Interviewer: Which surface of the target, a HEPN domain-containing protein from Methanomicrobiales, does this nanobody cover? Here are the sequences, numbered sequentially rather than by an antibody scheme.

Target: MIRRSDKEICDLLVKSRQRLSAAHLLCKEGLYEDAVNRAYYAMYLSALALLRRKGIQVKTHAGLIAAIGSAYVQTGELAPEHGRALNLAEELREEVEYTICRTISREEAASVIVKAHDFALAAEHIIAGTAH

Starting binder: QVQLQESGGGLVQAGGSLRLSCAASGYIDDIDSMGWYRQAPGKEREFVAAILLREVLTYADSVKGRFTISRDNAKNTVYLQMNSLKPEDTAVYYCAAISAGRGATYYWGQGTQVTVSS

Structure prediction before any mutation:
């Protein structure tokens, strides 16, 4: 029997992969700002799945980043690089949304997309380590 | 189904070089990205290098300047040229392929061992 929390966590991981798929398509079409946005949300959804696994609720992007730091990076369950990647992606997304002249290069978008894949794979690994 | 076959791993002295190969076969038309991950004992799998969208090269900071990823477009094969190898590069190296369809789908090889002795 699948618990309601386990179903929610699985749904978040599925939605994370859908955001990664969108990031690839947008990047292929030269829409690098939108690709970064989608890549960040892939990381966000994977991070939310990790926090739900530990029963942690957050209300803001900053709260989510801080909670990943304290609950997963400081415990050694998640490599520090993933916490840094999550924070940098959120900063870049925010910069793009609120700074009219900021543009994203193809290389910047690709870097964020790779980091988002890494984060999602790490989250899936941690969650899969729990018994079905 | 997509199958990935790695080759080229082995034992090498620090400062040496190895060239890994990964050949993709099966239903490969939807593969848009290929790359390499590695996993040392007791550590999580970490990104090494990739060719995203068949054209954009990206590298982990730890291997930048030492490793070079390339692709043979005609053979759907990616290569990882690893130069200036260090003991900390010791790991199982996995080829990865990504289909970005309706949700990212990952395909993995079985891995090839790279051991760098001092």
């Amino acid at each position: 029997m699948i618990r309601r929390s386990d179903k929610e966590i699985c749904d978040l991981l599925v939605k994370s992969r859908q955001r990664l798929s969108a990031a690839h398509l947008l990047c292929k079409e030269g829409l690098y700002e939108d690709a970064v946005n989608r890549a960040y949300y892939a990381m966000y959804l994977s991070a939310l799945a990790l926090l739900r696994r530990k029963g942690i609720q957050v209300k803001t992007h900053a709260g989510l980043i801080a909670a990943i730091g304290s609950a997963y990076v400081q415990t050694g369950e998640l490599a520090p690089e993933h916490g840094r990647a999550l924070n940098l992606a959120e900063e870049l997304r925010e910069e793009v949304e609120y700074t009219i002249c900021r543009t994203i290069s193809r290389e910047e978008a690709a870097s964020v997309i790779v980091k988002a894949h890494d984060f999602a794979l790490a989250a899936e690994h941690i969650i899969a380590g729990t018994a079905h | 189904q997509v199958q990935l076959q790695e080759s080229g791993g082995g034992l090498v002295q620090a400062g040496g070089s190895l060239r890994l190969s990964c050949a993709a076969s099966g239903y490969i038309d939807d593969i848009d990205s290929m790359g390499w991950y590695r996993q040392a004992p007791g550590k999580e799998r970490e990104f090494v290098a990739a060719i995203l969208l068949r054209e954009v090269l990206t590298y982990a900071d730890s291997v930048k300047g030492r490793f070079t990823i390339s692709r043979d477009n005609a053979k759907n094969t990616v290569y990882l040229q690893m130069n200036s190898l260090k003991p900390e590069d010791t790991a199982v190296y996995y080829c990865a392929a990504i289909s970005a369809g309706r949700g990212a789908t990952y395909y993995w090889g079985q891995g090839t061992q790279v051991t760098v002795s001092s």

Designer: A mostly helical face, with the target's Arg17 to Lys28 on one side and Arg106 to Leu121 on the other. Every structure and binding effect we discuss is a computational prediction, not a measurement.

Interviewer: Will Leu53Thr, in the binder's CDR2, let it engage the target more strongly?

Designer: No, far less strongly, by prediction. Leu53 rests against the target's His24, Cys27 and Lys28, while the mutant has no reliable placement. Threonine is probably too short and polar to cover that patch.

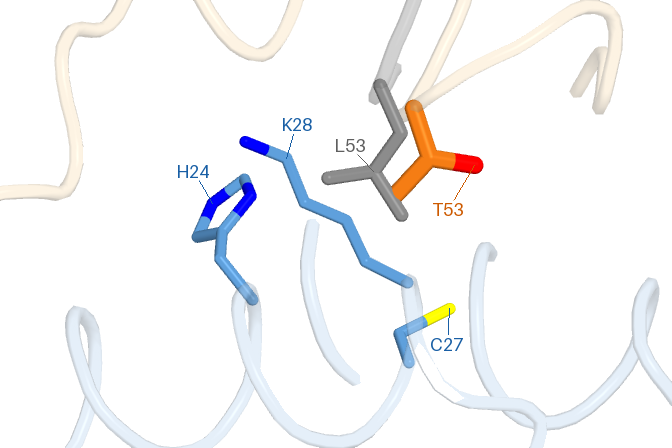
Leu53Thr beside His24, Cys27 and Lys28, with old side chains gray, new ones orange and target residues blue. Dashes in these pictures mark polar contacts in a single prediction; a bond that most other predictions lack is treated as absent in the text.

Interviewer: If Glu55Asp were made in CDR2, would binding suffer?

Designer: Yes, predicted binding suffers badly. Glu55 forms a salt bridge with the target's Arg106. Aspartate keeps the charge on a shorter arm, but the complex becomes too uncertain to show what goes wrong.

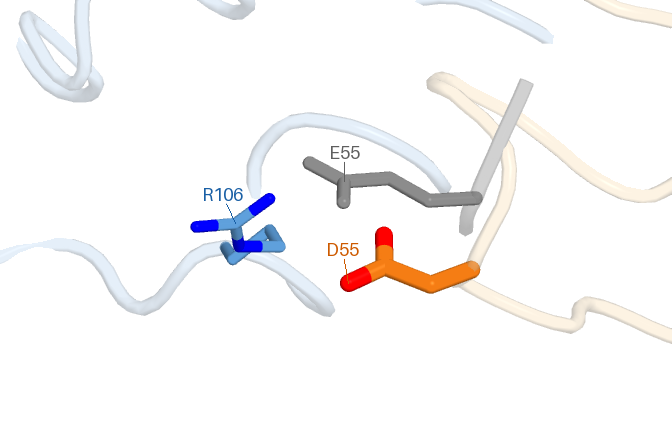
Glu55Asp beside the target's Arg106.

Interviewer: Would a mutant with Val56Ile and Thr58Val, both in CDR2, bind better or worse?

Designer: Better, as modelled, and it becomes the working design. Ile56 keeps valine's contacts with the target's Arg106 and Ala110, while Val58 adds Ala110 to threonine's contact with Val114. More nonpolar surface plausibly suits this helix, though neither edit alone can be credited. The binder's Ala104 loses one hydrogen bond to the target's Arg17.

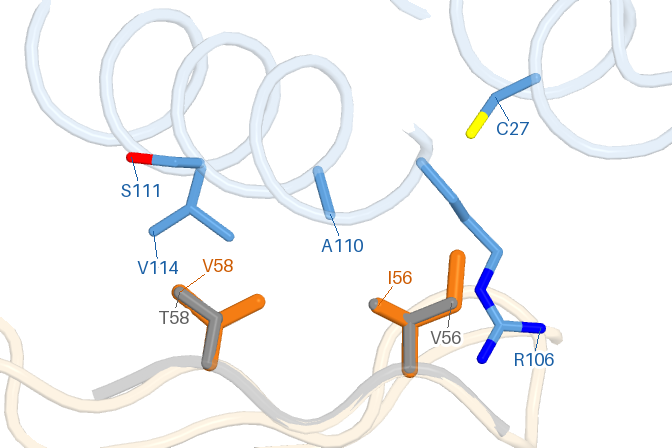
Val56Ile and Thr58Val near the target's Arg106, Ala110 and Val114.

Interviewer: Is Glu55Trp likely to be harmful?

Designer: Yes, the predicted harm is large. Glu55 now only grazes the target's Arg106, yet tryptophan leaves no dependable binding arrangement. That faint contact doesn't explain so large a loss.

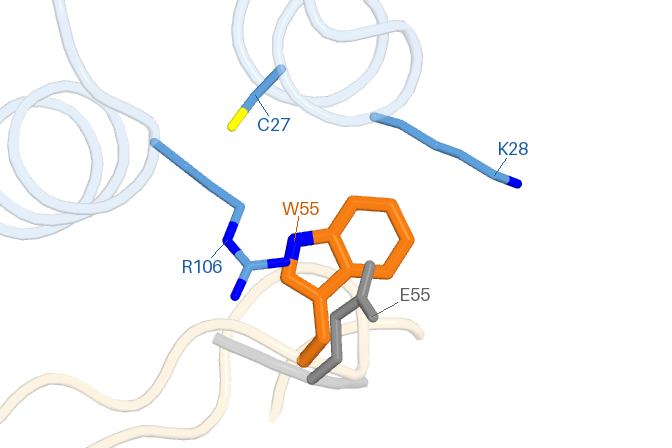
Glu55Trp overlaid on the working design's pose, near the target's Cys27, Lys28 and Arg106.

Interviewer: Will Ile56Leu with Tyr106Pro, in CDR3, strengthen engagement?

Designer: No, it is predicted to weaken. Leu56 keeps isoleucine's partners. The binder's Tyr106 lies against the target's Arg17, His117 and Leu121 and hydrogen-bonds to His117, whereas proline just brushes Arg17 and Leu121. Losing the ring is the likelier cause.

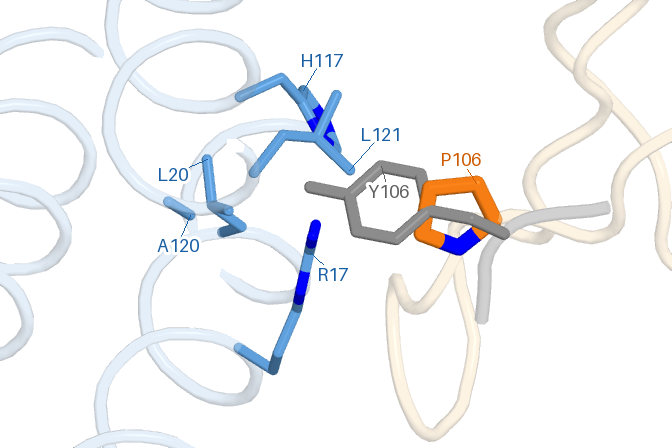
Tyr106Pro near the target's Arg17, His117 and Leu121.

Interviewer: Would binding suffer with Glu55Asp plus Ala104Tyr in CDR3?

Designer: Yes, severely, in the prediction. Asp55 does form a salt bridge with the target's Arg106, and Tyr104 reaches beyond alanine to Leu20, His24 and His117. But the binder's Asp32 and Tyr106 lose their hydrogen bonds to those histidines. The new ring may disturb them, although Glu55Asp already fares badly alone.

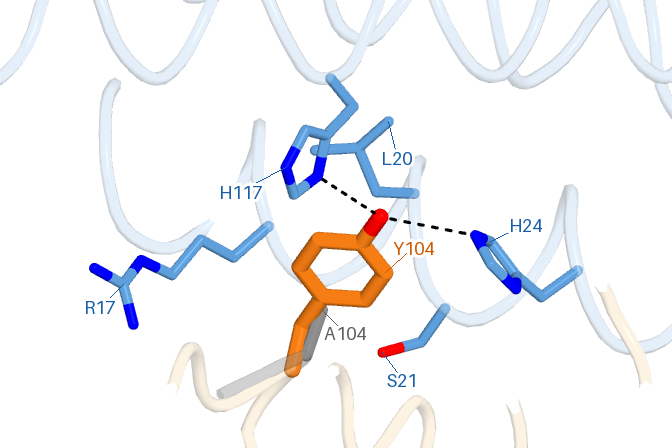
Ala104Tyr among the target's Arg17, Leu20, His24 and His117.

Interviewer: Would the CDR3 pair Ala100His and Thr105Ser bind better or worse than the working design?

Designer: Worse, as computed. Position 105 scarcely meets the target either way. Ala100 touches the target's His24 and bonds to Ser21 through its backbone. Histidine hydrogen-bonds to both, but the binder shifts, and its Asp32 and Gly101 lose their bonds to those residues. Space here seems tight.

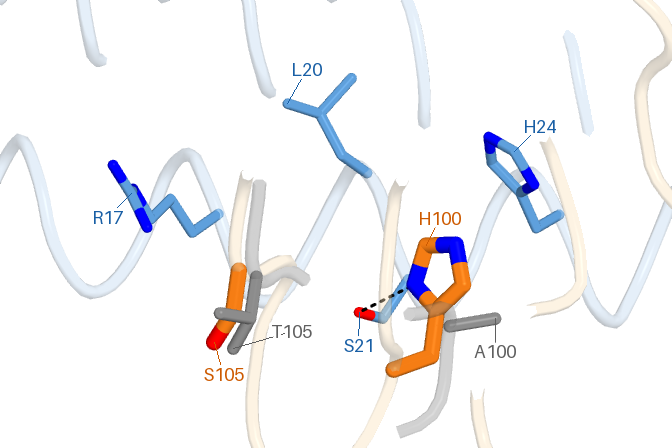
Ala100His and Thr105Ser near the target's Arg17, Ser21 and His24.

Interviewer: Is Leu53Gly with Ile56Val likely to do harm?

Designer: Yes, great harm is expected, and no credible pose emerges. Valine at 56 works in the starting binder, so suspicion falls on glycine, which has no side chain to cover the target's His24, Cys27 and Lys28.

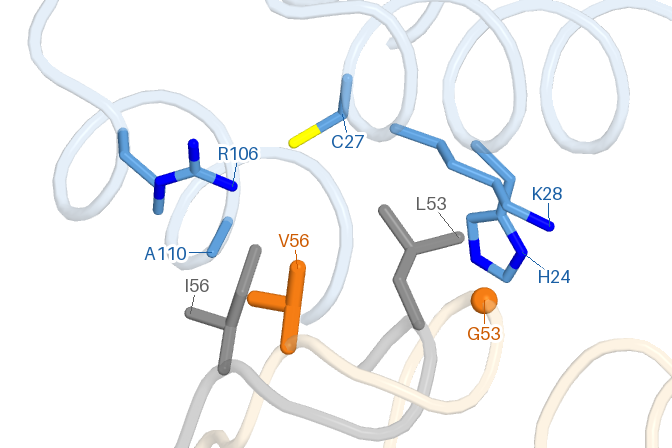
Leu53Gly and Ile56Val near the target's His24, Cys27, Lys28, Arg106 and Ala110.

Interviewer: Will Asp32Tyr in CDR1, with Gly103Asn in CDR3, give a stronger hold?

Designer: No, a much weaker predicted hold, with the binder's position unresolved. Asp32 hydrogen-bonds to the target's His24, while Gly103 skims Arg17, Gln18 and Ser21. Both edits add bulk, and their effects can't be separated.

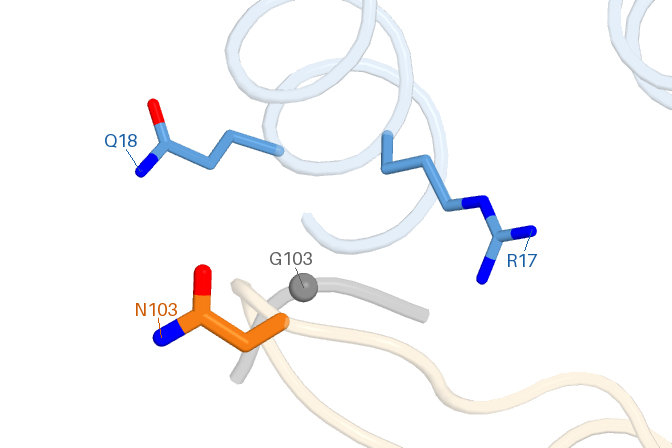
Gly103Asn overlaid on the working design's pose, near the target's Arg17 and Gln18.

Interviewer: If Gly103Ser were made, would binding suffer?

Designer: No, predicted binding actually improves, and this becomes the working design. Ser103 makes a backbone hydrogen bond to the target's Ser21, as Gly101 gives one up. The binder's Ala104 regains its backbone-to-backbone bond with Arg17, and Ile98 and Ala100 pack more extensively. Serine may steady the loop, being less flexible than glycine.

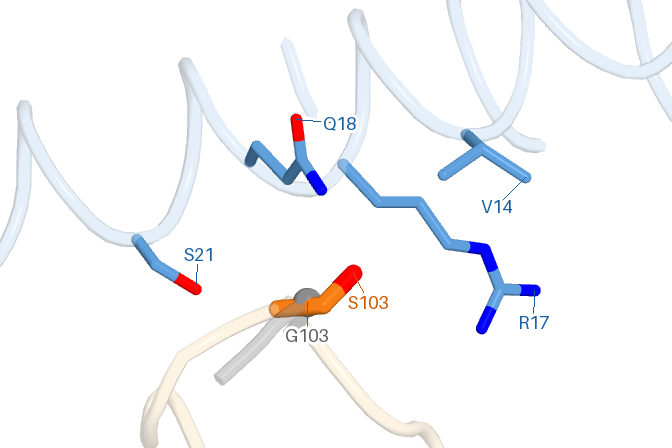
Gly103Ser near the target's Arg17, Gln18 and Ser21.

Interviewer: Would the Asp32Asn mutant bind better or worse?

Designer: Worse, by prediction. Asparagine is about the same size and keeps the hydrogen bond to the target's His24. That suggests the negative charge matters, perhaps because the target's Lys28 is nearby.

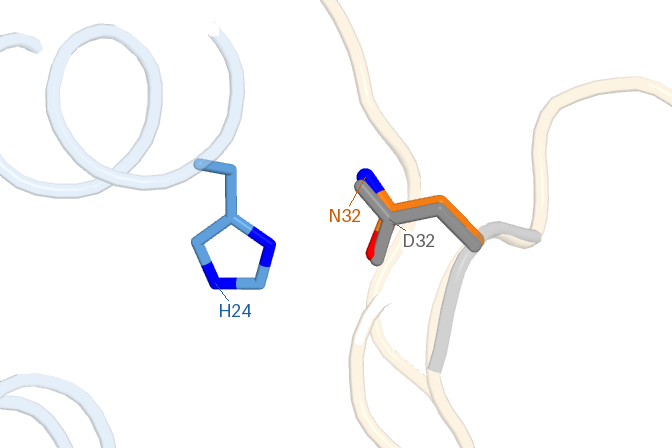
Asp32Asn beside the target's His24.

Interviewer: Is Asp32Gln likely to be harmful?

Designer: Yes, very harmful in the model. The binder sits differently, and Gln32 finds no lasting contact to replace the bond to the target's His24. Extra length may compound the loss of charge.

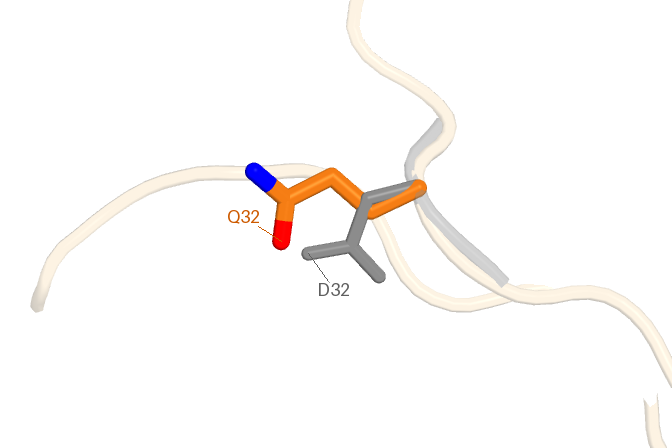
Close-up of the binder's Asp32Gln edit.

Interviewer: Will Asp32Phe let the binder engage more strongly?

Designer: No, far less strongly, as computed. The ring trades the hydrogen bond for packing against the target's His24 and Leu25, while the binder's Leu53, Ile98 and Ala100 all lose their packing on His24. It appears to unsettle the group around that histidine.

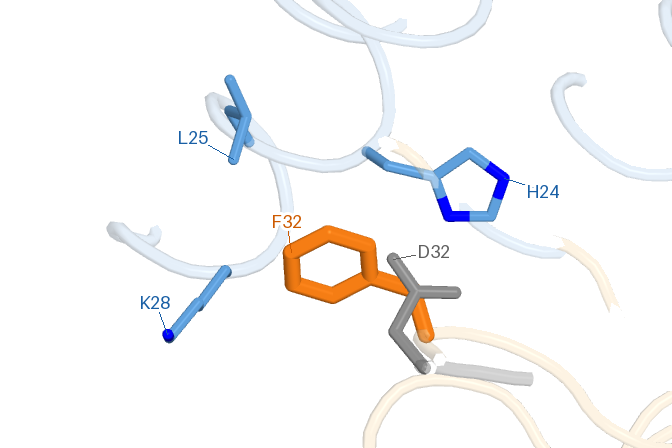
Asp32Phe near the target's His24, Leu25 and Lys28.

Interviewer: Would Asp32Glu with Leu53Ile hurt binding?

Designer: Yes, the predicted loss is large, with no trustworthy pose. The edits preserve charge and hydrophobicity, but both original residues contact the target's His24. Length or branching probably matters there, though either edit could be responsible.

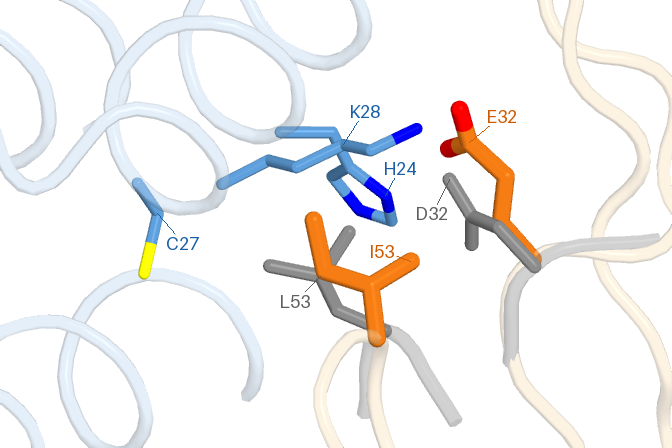
Asp32Glu and Leu53Ile overlaid on the working design's pose, near the target's His24, Cys27 and Lys28.

Interviewer: Would Arg102Phe and Tyr106Asp, both in CDR3, bind better or worse?

Designer: Far worse, as modelled. Arg102 hardly reaches the target, and phenylalanine makes no stable contact. Asp106 gains a salt bridge with the target's Arg17 and still bonds to His117, but gives up tyrosine's packing on Leu121. The binder's Asp32 and Leu53 also lose their hold on His24, so new charge pairs seem poor compensation.

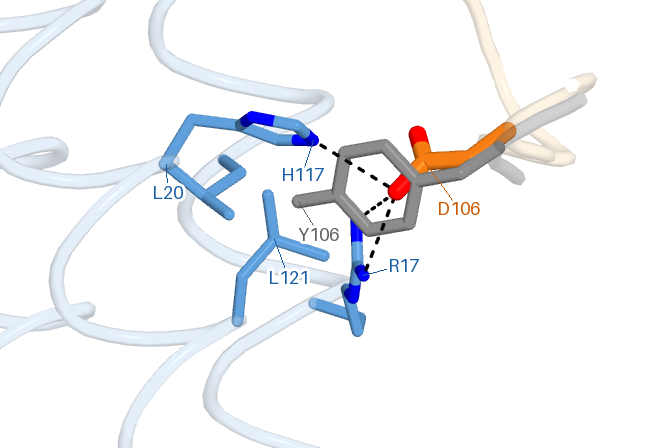
Tyr106Asp near the target's Arg17, His117 and Leu121.

Interviewer: Is the CDR3 pair Gly101Gln and Ala104Phe likely to be harmful?

Designer: Yes, strongly so by prediction, and the placement becomes uncertain. Gly101 grazes the target's Ser21, and Ala104 bonds through its backbone to Arg17 and Ser21. Larger side chains may crowd this close approach, though neither is isolated here.

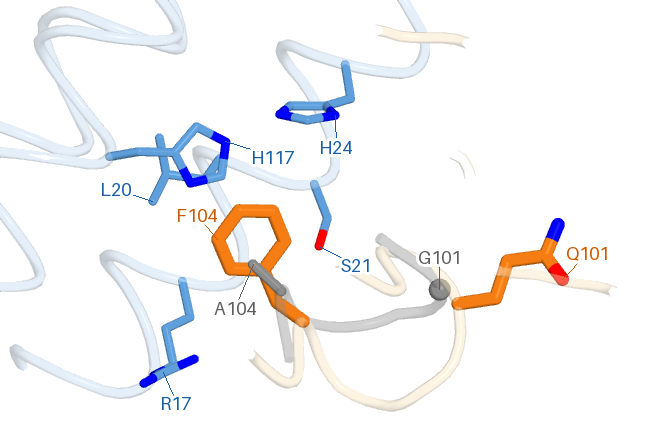
Gly101Gln and Ala104Phe near the target's Arg17, Ser21 and His24.

Interviewer: Will Ser33Tyr in CDR1 and Leu52Thr in CDR2 strengthen engagement?

Designer: No, it is expected to weaken greatly. Serine hardly meets the target's His24, whereas Tyr33 spans His24, Val114 and His117. But Thr52 gives up leucine's packing on the target's Ala110 and Ile113, and the binder's Asp32 and Glu44 lose hydrogen bonds to His24 and His82. Crowding, lost packing or both could be responsible.

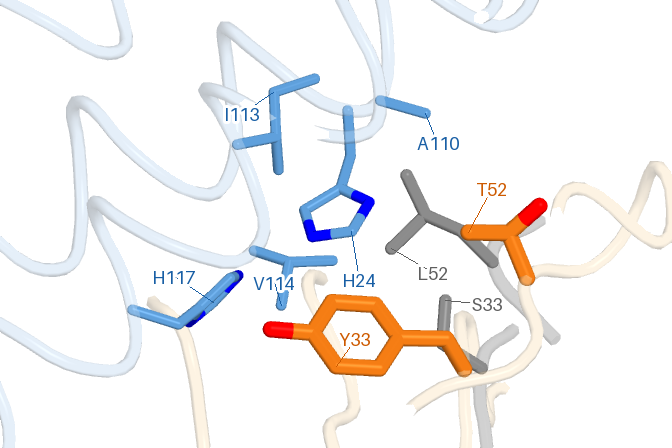
Ser33Tyr and Leu52Thr near the target's His24, Ala110, Ile113, Val114 and His117.

Interviewer: Which design comes out best overall?

Designer: The one carrying Val56Ile, Thr58Val and Gly103Ser. Its predicted binding is far better than the starting binder's, and its interface is modelled with confidence.

Final binder: QVQLQESGGGLVQAGGSLRLSCAASGYIDDIDSMGWYRQAPGKEREFVAAILLREILVYADSVKGRFTISRDNAKNTVYLQMNSLKPEDTAVYYCAAISAGRSATYYWGQGTQVTVSS

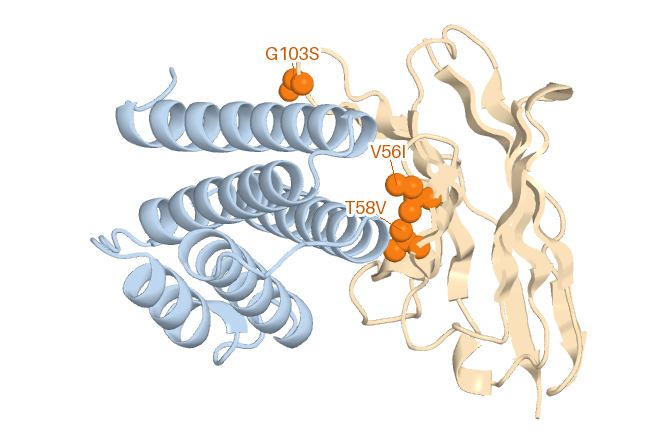
The whole final complex, with the target pale blue, the binder pale orange and the changed side chains as orange spheres.

Interviewer: What does this target want from a binder?

Designer: Around the target's His24, the predictions favor a short, negative Asp32 and a nonpolar Leu53 on the binder. Along the helix bearing the target's Ala110, Ile113 and Val114, they favor aliphatic side chains: Leu52, Ile56 and Val58. Glu55 is best kept, despite its faint contact.

In CDR3, they favor small residues at 100, 101 and 104 and serine at 103, letting the backbone bond to the target's Arg17 and Ser21, with the binder's aromatic Tyr106 over His117 and Leu121. The framework's Tyr37, Glu44, Phe47 and Trp108 also make contact, but no mutant probes them.

Avoid shrinking the leucines, removing the Tyr106 ring or adding bulk around the target's His24. In these predictions, new contacts repeatedly fail to pay off when existing ones there are lost.